# Interface substitutions in a minibinder against hydroxyethylthiazole kinase

The target is hydroxyethylthiazole kinase from Pseudovibrio.

Target sequence: MSYKAEDLWQVFENLRERGVRVHCLTNSVAQSITANIMLACNIVPSMTAAHDEIPAFVEGVDGLLVNLGTLDGKRRHGIRLGLENAAKKSIPVVLDPVKVDRTDIRMEFAKDILQDNISILKANMTESAGLSGAVREDTLLARTGNEDAVFGREATYTIGNGHAYMDKVTGIGCALGGVLAGFAAVEPDQELAVVAALAVYGVCGEIAAEQANGPGSFTPAFIDTLYGLKADQFNERLKLETMNNKGGVLA

Starting binder: SLLAELQQLEVITWQQMRDTRAAIAANAGDSDANVARRKELYPKLFGLYIKLHDTKQAQKRVRAQ

Predicted structure:
Amino acid sequence: MSYKAEDLWQVFENLRERGVRVHCLTNSVAQSITANIMLACNIVPSMTAAHDEIPAFVEGVDGLLVNLGTLDGKRRHGIRLGLENAAKKSIPVVLDPVKVDRTDIRMEFAKDILQDNISILKANMTESAGLSGAVREDTLLARTGNEDAVFGREATYTIGNGHAYMDKVTGIGCALGGVLAGFAAVEPDQELAVVAALAVYGVCGEIAAEQANGPGSFTPAFIDTLYGLKADQFNERLKLETMNNKGGVLA
Amino acid sequence: SLLAELQQLEVITWQQMRDTRAAIAANAGDSDANVARRKELYPKLFGLYIKLHDTKQAQKRVRAQ
Repeated sequence: MSYKAEDLWQVFENLRERGVRVHCLTNSVAQSITANIMLACNIVPSMTAAHDEIPAFVEGVDGLLVNLGTLDGKRRHGIRLGLENAAKKSIPVVLDPVKVDRTDIRMEFAKDILQDNISILKANMTESAGLSGAVREDTLLARTGNEDAVFGREATYTIGNGHAYMDKVTGIGCALGGVLAGFAAVEPDQELAVVAALAVYGVCGEIAAEQANGPGSFTPAFIDTLYGLKADQFNERLKLETMNNKGGVLA
Repeated sequence: SLLAELQQLEVITWQQMRDTRAAIAANAGDSDANVARRKELYPKLFGLYIKLHDTKQAQKRVRAQ
């Protein structure tokens, strides 16, 4: 089944009206930009990594971001506490396995936690290549790149929106994990939530790039665009393709 | 030609996807054996979805030249 632009937009409207809370176990480089981008979408972040605080904070939120950047033993333990408590609450969990292809330790940890309650794996082509064999039936792969792809159960969705400046600003990719968790928290249809988040993020990247003078002015424009995006701007720009995975040879 | 090769790869990938879906369906029950078999098969199916997507994207690029 293919989604219409209004289906995607409705998820964002629901998020803006309701608001959600997302706990972020993320890397130190991306914390600030992740928080600001999430707030622009009406997603309230919390960022504590203290082991004695994580259970209480996760109990109070609607989604969890797990980002494997700057990973060490303390962070691995905190992530396991976060996953355990997210499972008790049955909230969506986004895994961003940052540069998982660079070390065996990070790869092994990512494969291990993929056997837990990961709802959404957000990864680029290189990161996902080593992890695809560990992806469970109920984990949705969102593969990011020049075009984004969502590999659903019955269809693959391709989002062609975005701009190269998004790759030239530290933390834009990491912040997407928090946005994904927020969309998944408000929309029970996980495939719809992920497609909507990627579409909104990419459309805002395009609009912000038109206003920016380069990567240095991009982030303020991006945050303001996320905050102020209107339905007609979204509808006019959306580049969504859908491929049915159940068909035979089509040509 | 490169396009013909990519189209052949797409056909093979569709067949592999059909076979994998049939194997999953044959193990739809709740037994430990069925669950274990589906856990083996779903990553293969996801890998085929990725291969199909990449193959079709490559066809688009070749056609645009």

All structures and binding outcomes here are computer predictions, not measurements.

## Phe46→His

With Phe46→His in the binder, binding is predicted to deteriorate relative to the starting design, which remains the reference. Phe46, on helix 2, rests against target Val135, whereas the mutant cannot be placed reliably. A polar imidazole may be a poor partner for this hydrophobic spot.

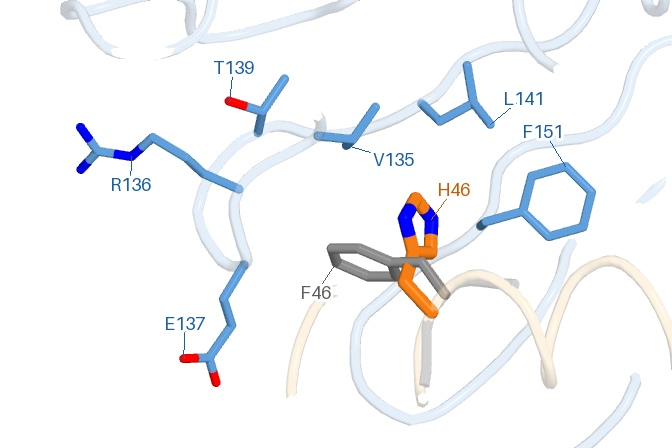
Phe46→His near target Val135, Leu141 and Phe151, with the old side chain gray, the new one orange and target residues blue. Each close-up shows one of several predicted models, with close polar atoms joined by dashes; the text counts only contacts that most of the models share.

## Tyr49→Lys and Lys56→Arg

One would expect the Tyr49→Lys, Lys56→Arg mutant to bind far more tightly than the reference. On helix 2, Tyr49 hydrogen-bonds to the backbone of target Arg153 and touches target Asn245. Lys49 keeps both contacts and also bonds to the backbone of target Gly152, plausibly because its flexible amine suits the loop's carbonyls. Binder Leu52 now reaches target Asn245, while position 56 stays against target Met243. The two substitutions' effects cannot be separated here, and both enter the new reference.

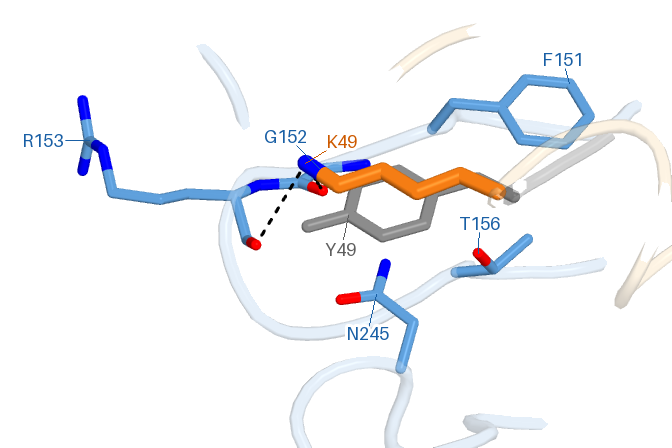
Tyr49→Lys beside target Gly152, Arg153 and Asn245.

## Trp14→Tyr

Relative to the reference, the Trp14→Tyr mutant is predicted to bind worse. Trp14, on helix 1, lies along target loop residues Asn245, Lys246 and Gly247. Tyrosine misses the glycine, and binder Lys49 loses touch with target Asn245. The smaller ring seems to fit this loop less well, so Trp14 stays.

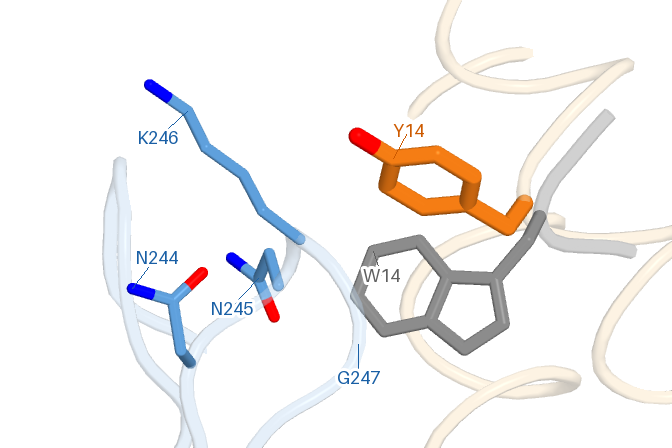
Trp14→Tyr beside target Asn245, Lys246 and Gly247.

## Asp54→Leu and Lys60→Gln

By the model's reckoning, the Asp54→Leu, Lys60→Gln mutant is a far weaker binder than the reference. On helix 2, Asp54 forms a salt bridge with target Arg143, and Lys60 forms one with target Glu241. The mutant has no dependable bound structure. Losing complementary charges is a likely cause, though either substitution could dominate. Neither is kept.

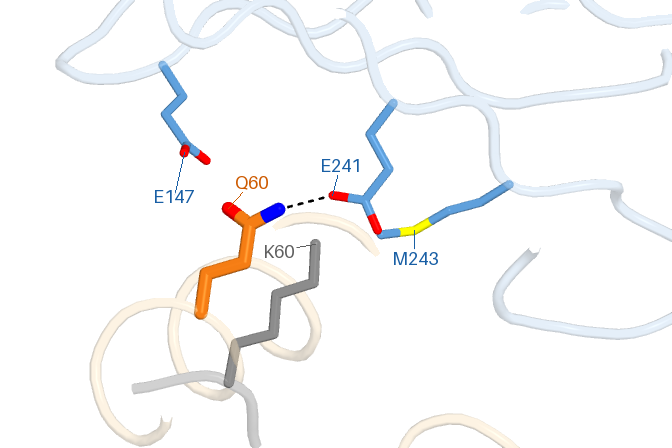
Lys60→Gln near target Glu147, Glu241 and Met243.

## Tyr42→His and Arg56→Lys

With Tyr42→His and Arg56→Lys, predicted binding persists about unchanged. Tyr42, on helix 2, leans on target Glu137; histidine does too, adding a hydrogen bond. Lysine preserves the contact of position 56 with target Met243. An extra hydrogen bond need not bring a net gain, and the reference stands.

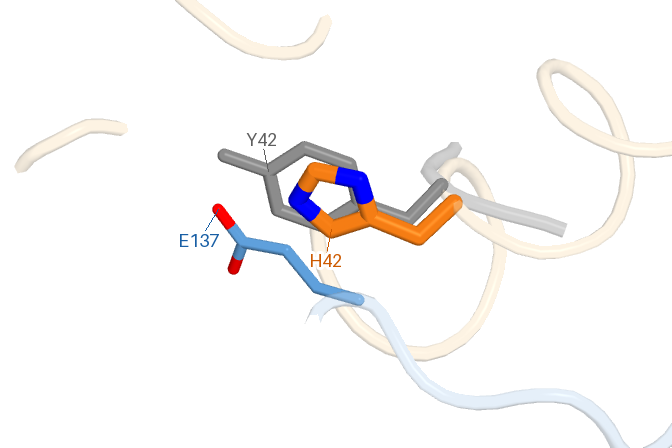
Tyr42→His beside target Glu137.

## Arg56→His and Gln57→Ala

One would expect the Arg56→His, Gln57→Ala mutant to bind about as tightly as the reference. His56 still meets target Met243. Gln57 only grazes target Glu147, Thr158 and Glu241, so alanine, which makes no lasting contact, presumably sacrifices little. Binder Arg21 gains a hydrogen bond to the backbone of target Lys246. Neither substitution is carried forward.

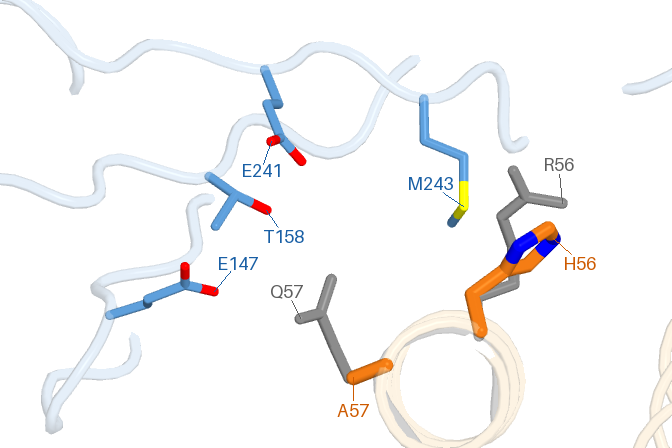
Arg56→His and Gln57→Ala near target Glu147, Thr158, Glu241 and Met243.

## Lys49→Gly and Ile50→Leu

Relative to the reference, the Lys49→Gly, Ile50→Leu mutant is predicted to bind far worse. Lys49 bonds to the target backbone at Gly152 and Arg153, and Ile50 sits against target Phe151. The mutant's placement is too uncertain to assign contacts. Glycine removes the bonding side chain and may loosen helix 2, while leucine's different branching could also matter. Both are dropped.

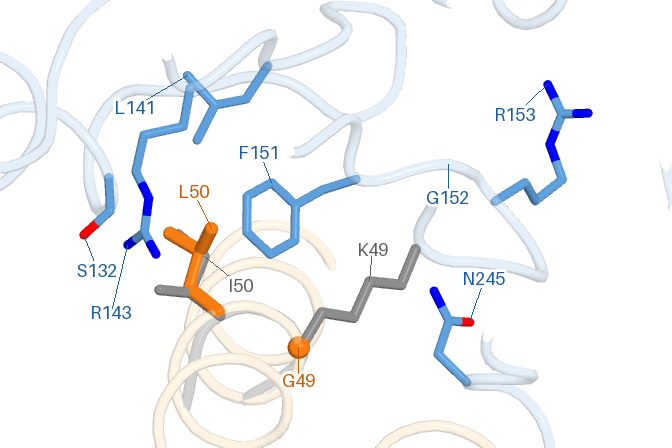
Lys49→Gly and Ile50→Leu, laid onto the reference's pose, near target Phe151, Gly152 and Arg153.

## Trp14→Ser and Lys49→Gln

By the model's reckoning, the Trp14→Ser, Lys49→Gln mutant is about as good a binder as the reference. Ser14 gives up target Asn245 and Lys246, keeps target Gly247 and hydrogen-bonds to the backbone of target Gly248. Gln49 loses the bond to target Arg153 but bonds to target Gly152, Thr156 and Asn245.

Binder Gln49 and Phe46 also gain contact with target Phe151, while binder Arg21 and Leu52 let go of target Lys246 and Asn245, respectively. New polar contacts may offset the lost packing. The reference is unchanged.

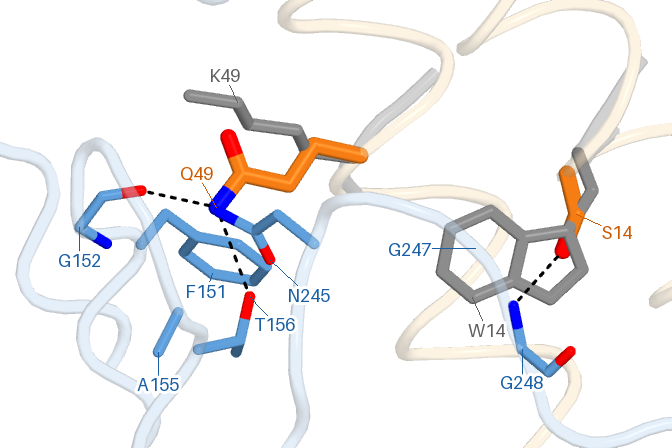
Trp14→Ser and Lys49→Gln among target Gly152, Thr156, Asn245, Gly247 and Gly248.

## Met17→Ser

With Met17→Ser, binding is expected to weaken. Met17, on helix 1, presses against target Asn245, whereas serine finds no stable partner. Binder Trp14, Lys49 and Leu52 also lose that asparagine, although Trp14 picks up target Gly248. The long methionine may help hold the loop against the binder, and it stays.

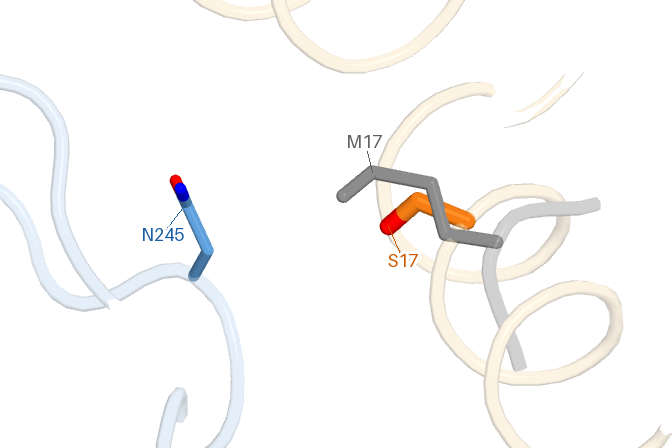
Met17→Ser beside target Asn245.

## Arg56→Lys and Gln57→Arg

One would expect the Arg56→Lys, Gln57→Arg mutant to bind more tightly than the reference. Where Gln57 only brushes the surface, Arg57 forms salt bridges with target Glu147 and Glu241. Position 56 remains on target Met243. A long, positive side chain reaching this acidic pair is the likeliest explanation, though Gln57→Arg is not tested alone. This mutant becomes the reference.

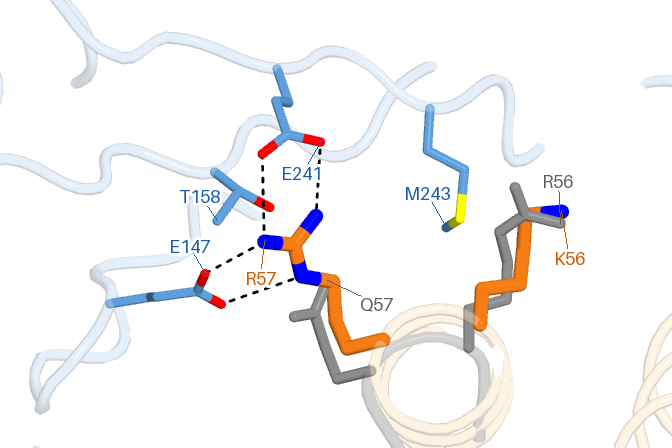
Arg56→Lys and Gln57→Arg near target Glu147, Glu241 and Met243.

## Phe46→Leu

Relative to the reference, the Phe46→Leu mutant is predicted to bind better. Phe46 here touches target Ser132, Val135 and Leu141; leucine trades the serine for target Phe151, making all its partners hydrophobic. Together with the histidine result, this suggests that nonpolar character and shape matter more than an aromatic ring. Leu46 joins the reference.

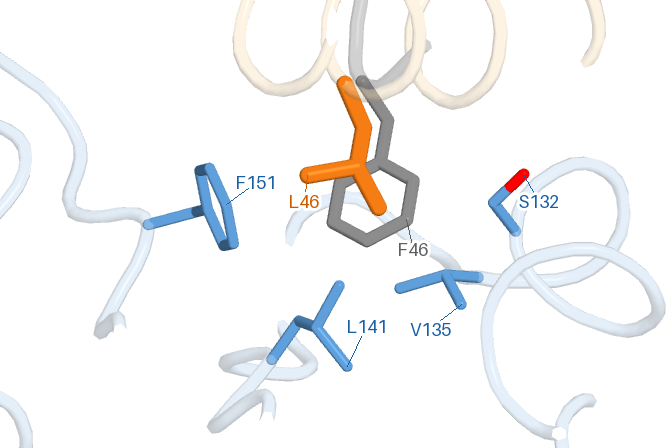
Phe46→Leu among target Ser132, Val135, Leu141 and Phe151.

## Arg21→Pro and Leu46→Ser

By the model's reckoning, the Arg21→Pro, Leu46→Ser mutant is a far weaker binder than the reference. Arg21 hydrogen-bonds to target Asn245 and lies against target Lys246, while Leu46 covers the hydrophobic patch. No convincing complex emerges for the mutant. Proline may distort helix 1, and serine is probably too small and polar for the patch. Either could be responsible, and neither is kept.

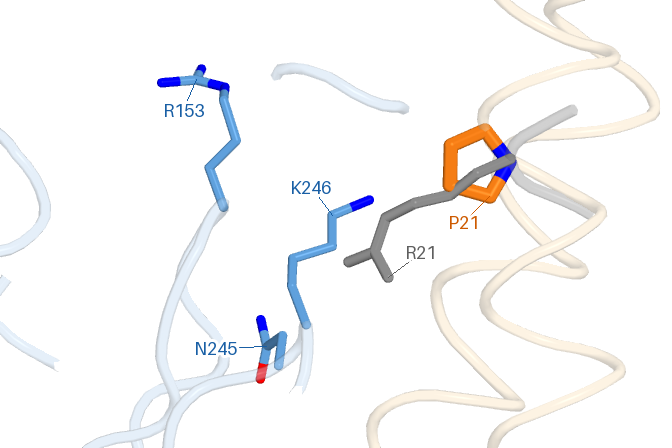
Arg21→Pro near target Arg153, Asn245 and Lys246.

## His53→Arg

With His53→Arg, predicted binding deteriorates sharply. His53, on helix 2, nestles against target strand residues Ala149, Phe151, Thr156 and Thr158. The model cannot settle how the mutant sits. Arginine may be too long for this site, or its charge too costly to bury. His53 remains.

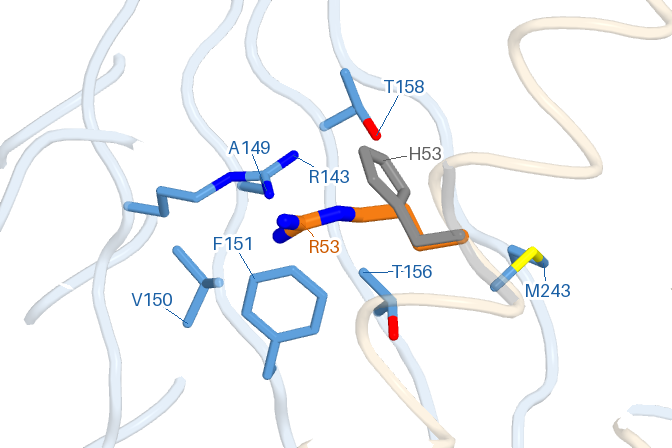
His53→Arg, laid onto the reference's pose, near target Ala149, Phe151, Thr156 and Thr158.

## Lys49→Ile and His53→Arg

One would expect the Lys49→Ile, His53→Arg mutant to bind far more weakly than the reference. Isoleucine cannot reproduce lysine's hydrogen bonds to the target loop, and arginine again replaces the histidine on the target strands. The bound arrangement is uncertain. Since His53→Arg alone brings a large predicted loss, this says little about Ile49. Both are discarded.

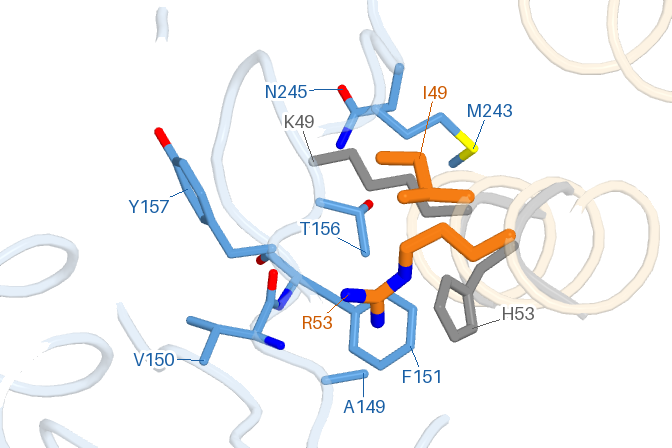
Lys49→Ile and His53→Arg, laid onto the reference's pose, near target Ala149, Phe151, Thr156 and Asn245.

## Tyr42→His and Pro43→Ala

Relative to the reference, the Tyr42→His, Pro43→Ala mutant is predicted to bind about the same. Here both Tyr42 and His42 touch and hydrogen-bond to target Glu137, and Ala43 takes over proline's contact with target Gly133. The preserved contacts fit the unchanged prediction, and the reference stands.

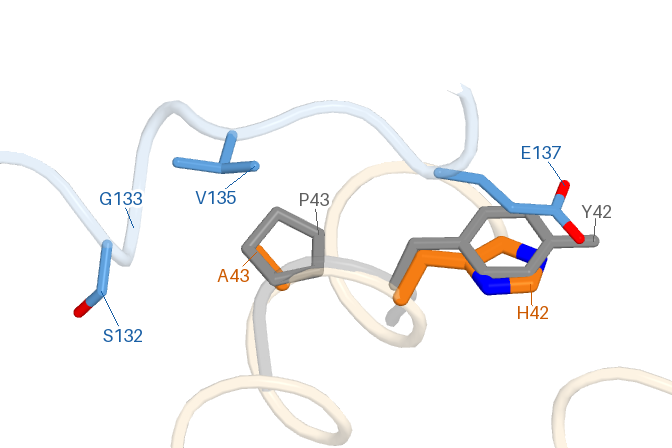
Tyr42→His and Pro43→Ala near target Gly133 and Glu137.

## The best design and what the predictions favor

The best design carries Tyr49→Lys, Gln57→Arg and Phe46→Leu, with position 56 back at lysine. It is predicted to bind far better than the start, through a confidently modelled interface.

Final binder: SLLAELQQLEVITWQQMRDTRAAIAANAGDSDANVARRKELYPKLLGLKIKLHDTKRAQKRVRAQ

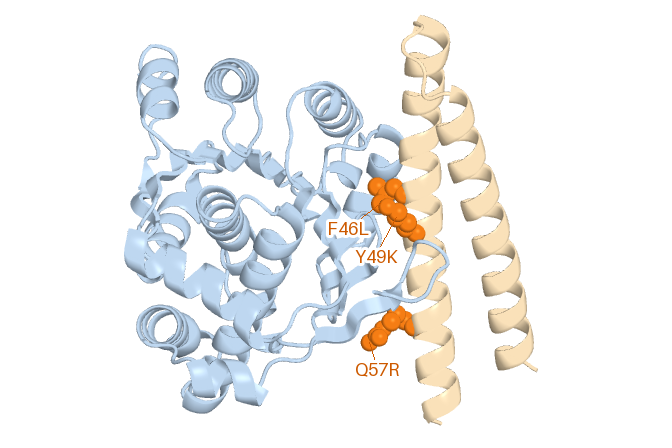
The whole final complex, with the target pale blue, the binder pale orange and the side chains that differ from the start as orange spheres.

On binder helix 2, the predictions favor leucine at 46 against target Val135, Leu141 and Phe151, and a compact histidine at 53 on the target strands. Position 49 appears to suit a flexible hydrogen-bond donor facing target Gly152: lysine, or glutamine when paired with Ser14. Complementary charges are favored too, with binder Asp54 facing target Arg143, and binder Arg57 and Lys60 facing the acidic patch of target Glu147 and Glu241.

On helix 1, they favor long or bulky side chains around target Asn245, namely Trp14, Met17 and Arg21. Binder positions 42, 43 and 56 seem tolerant of the substitutions tried.

The predictions disfavor a polar residue at 46, arginine at 53, serine at 17 and tyrosine at 14. On the less certain evidence of paired substitutions, they also disfavor neutralizing the salt bridges and placing glycine or proline in the middle of a helix.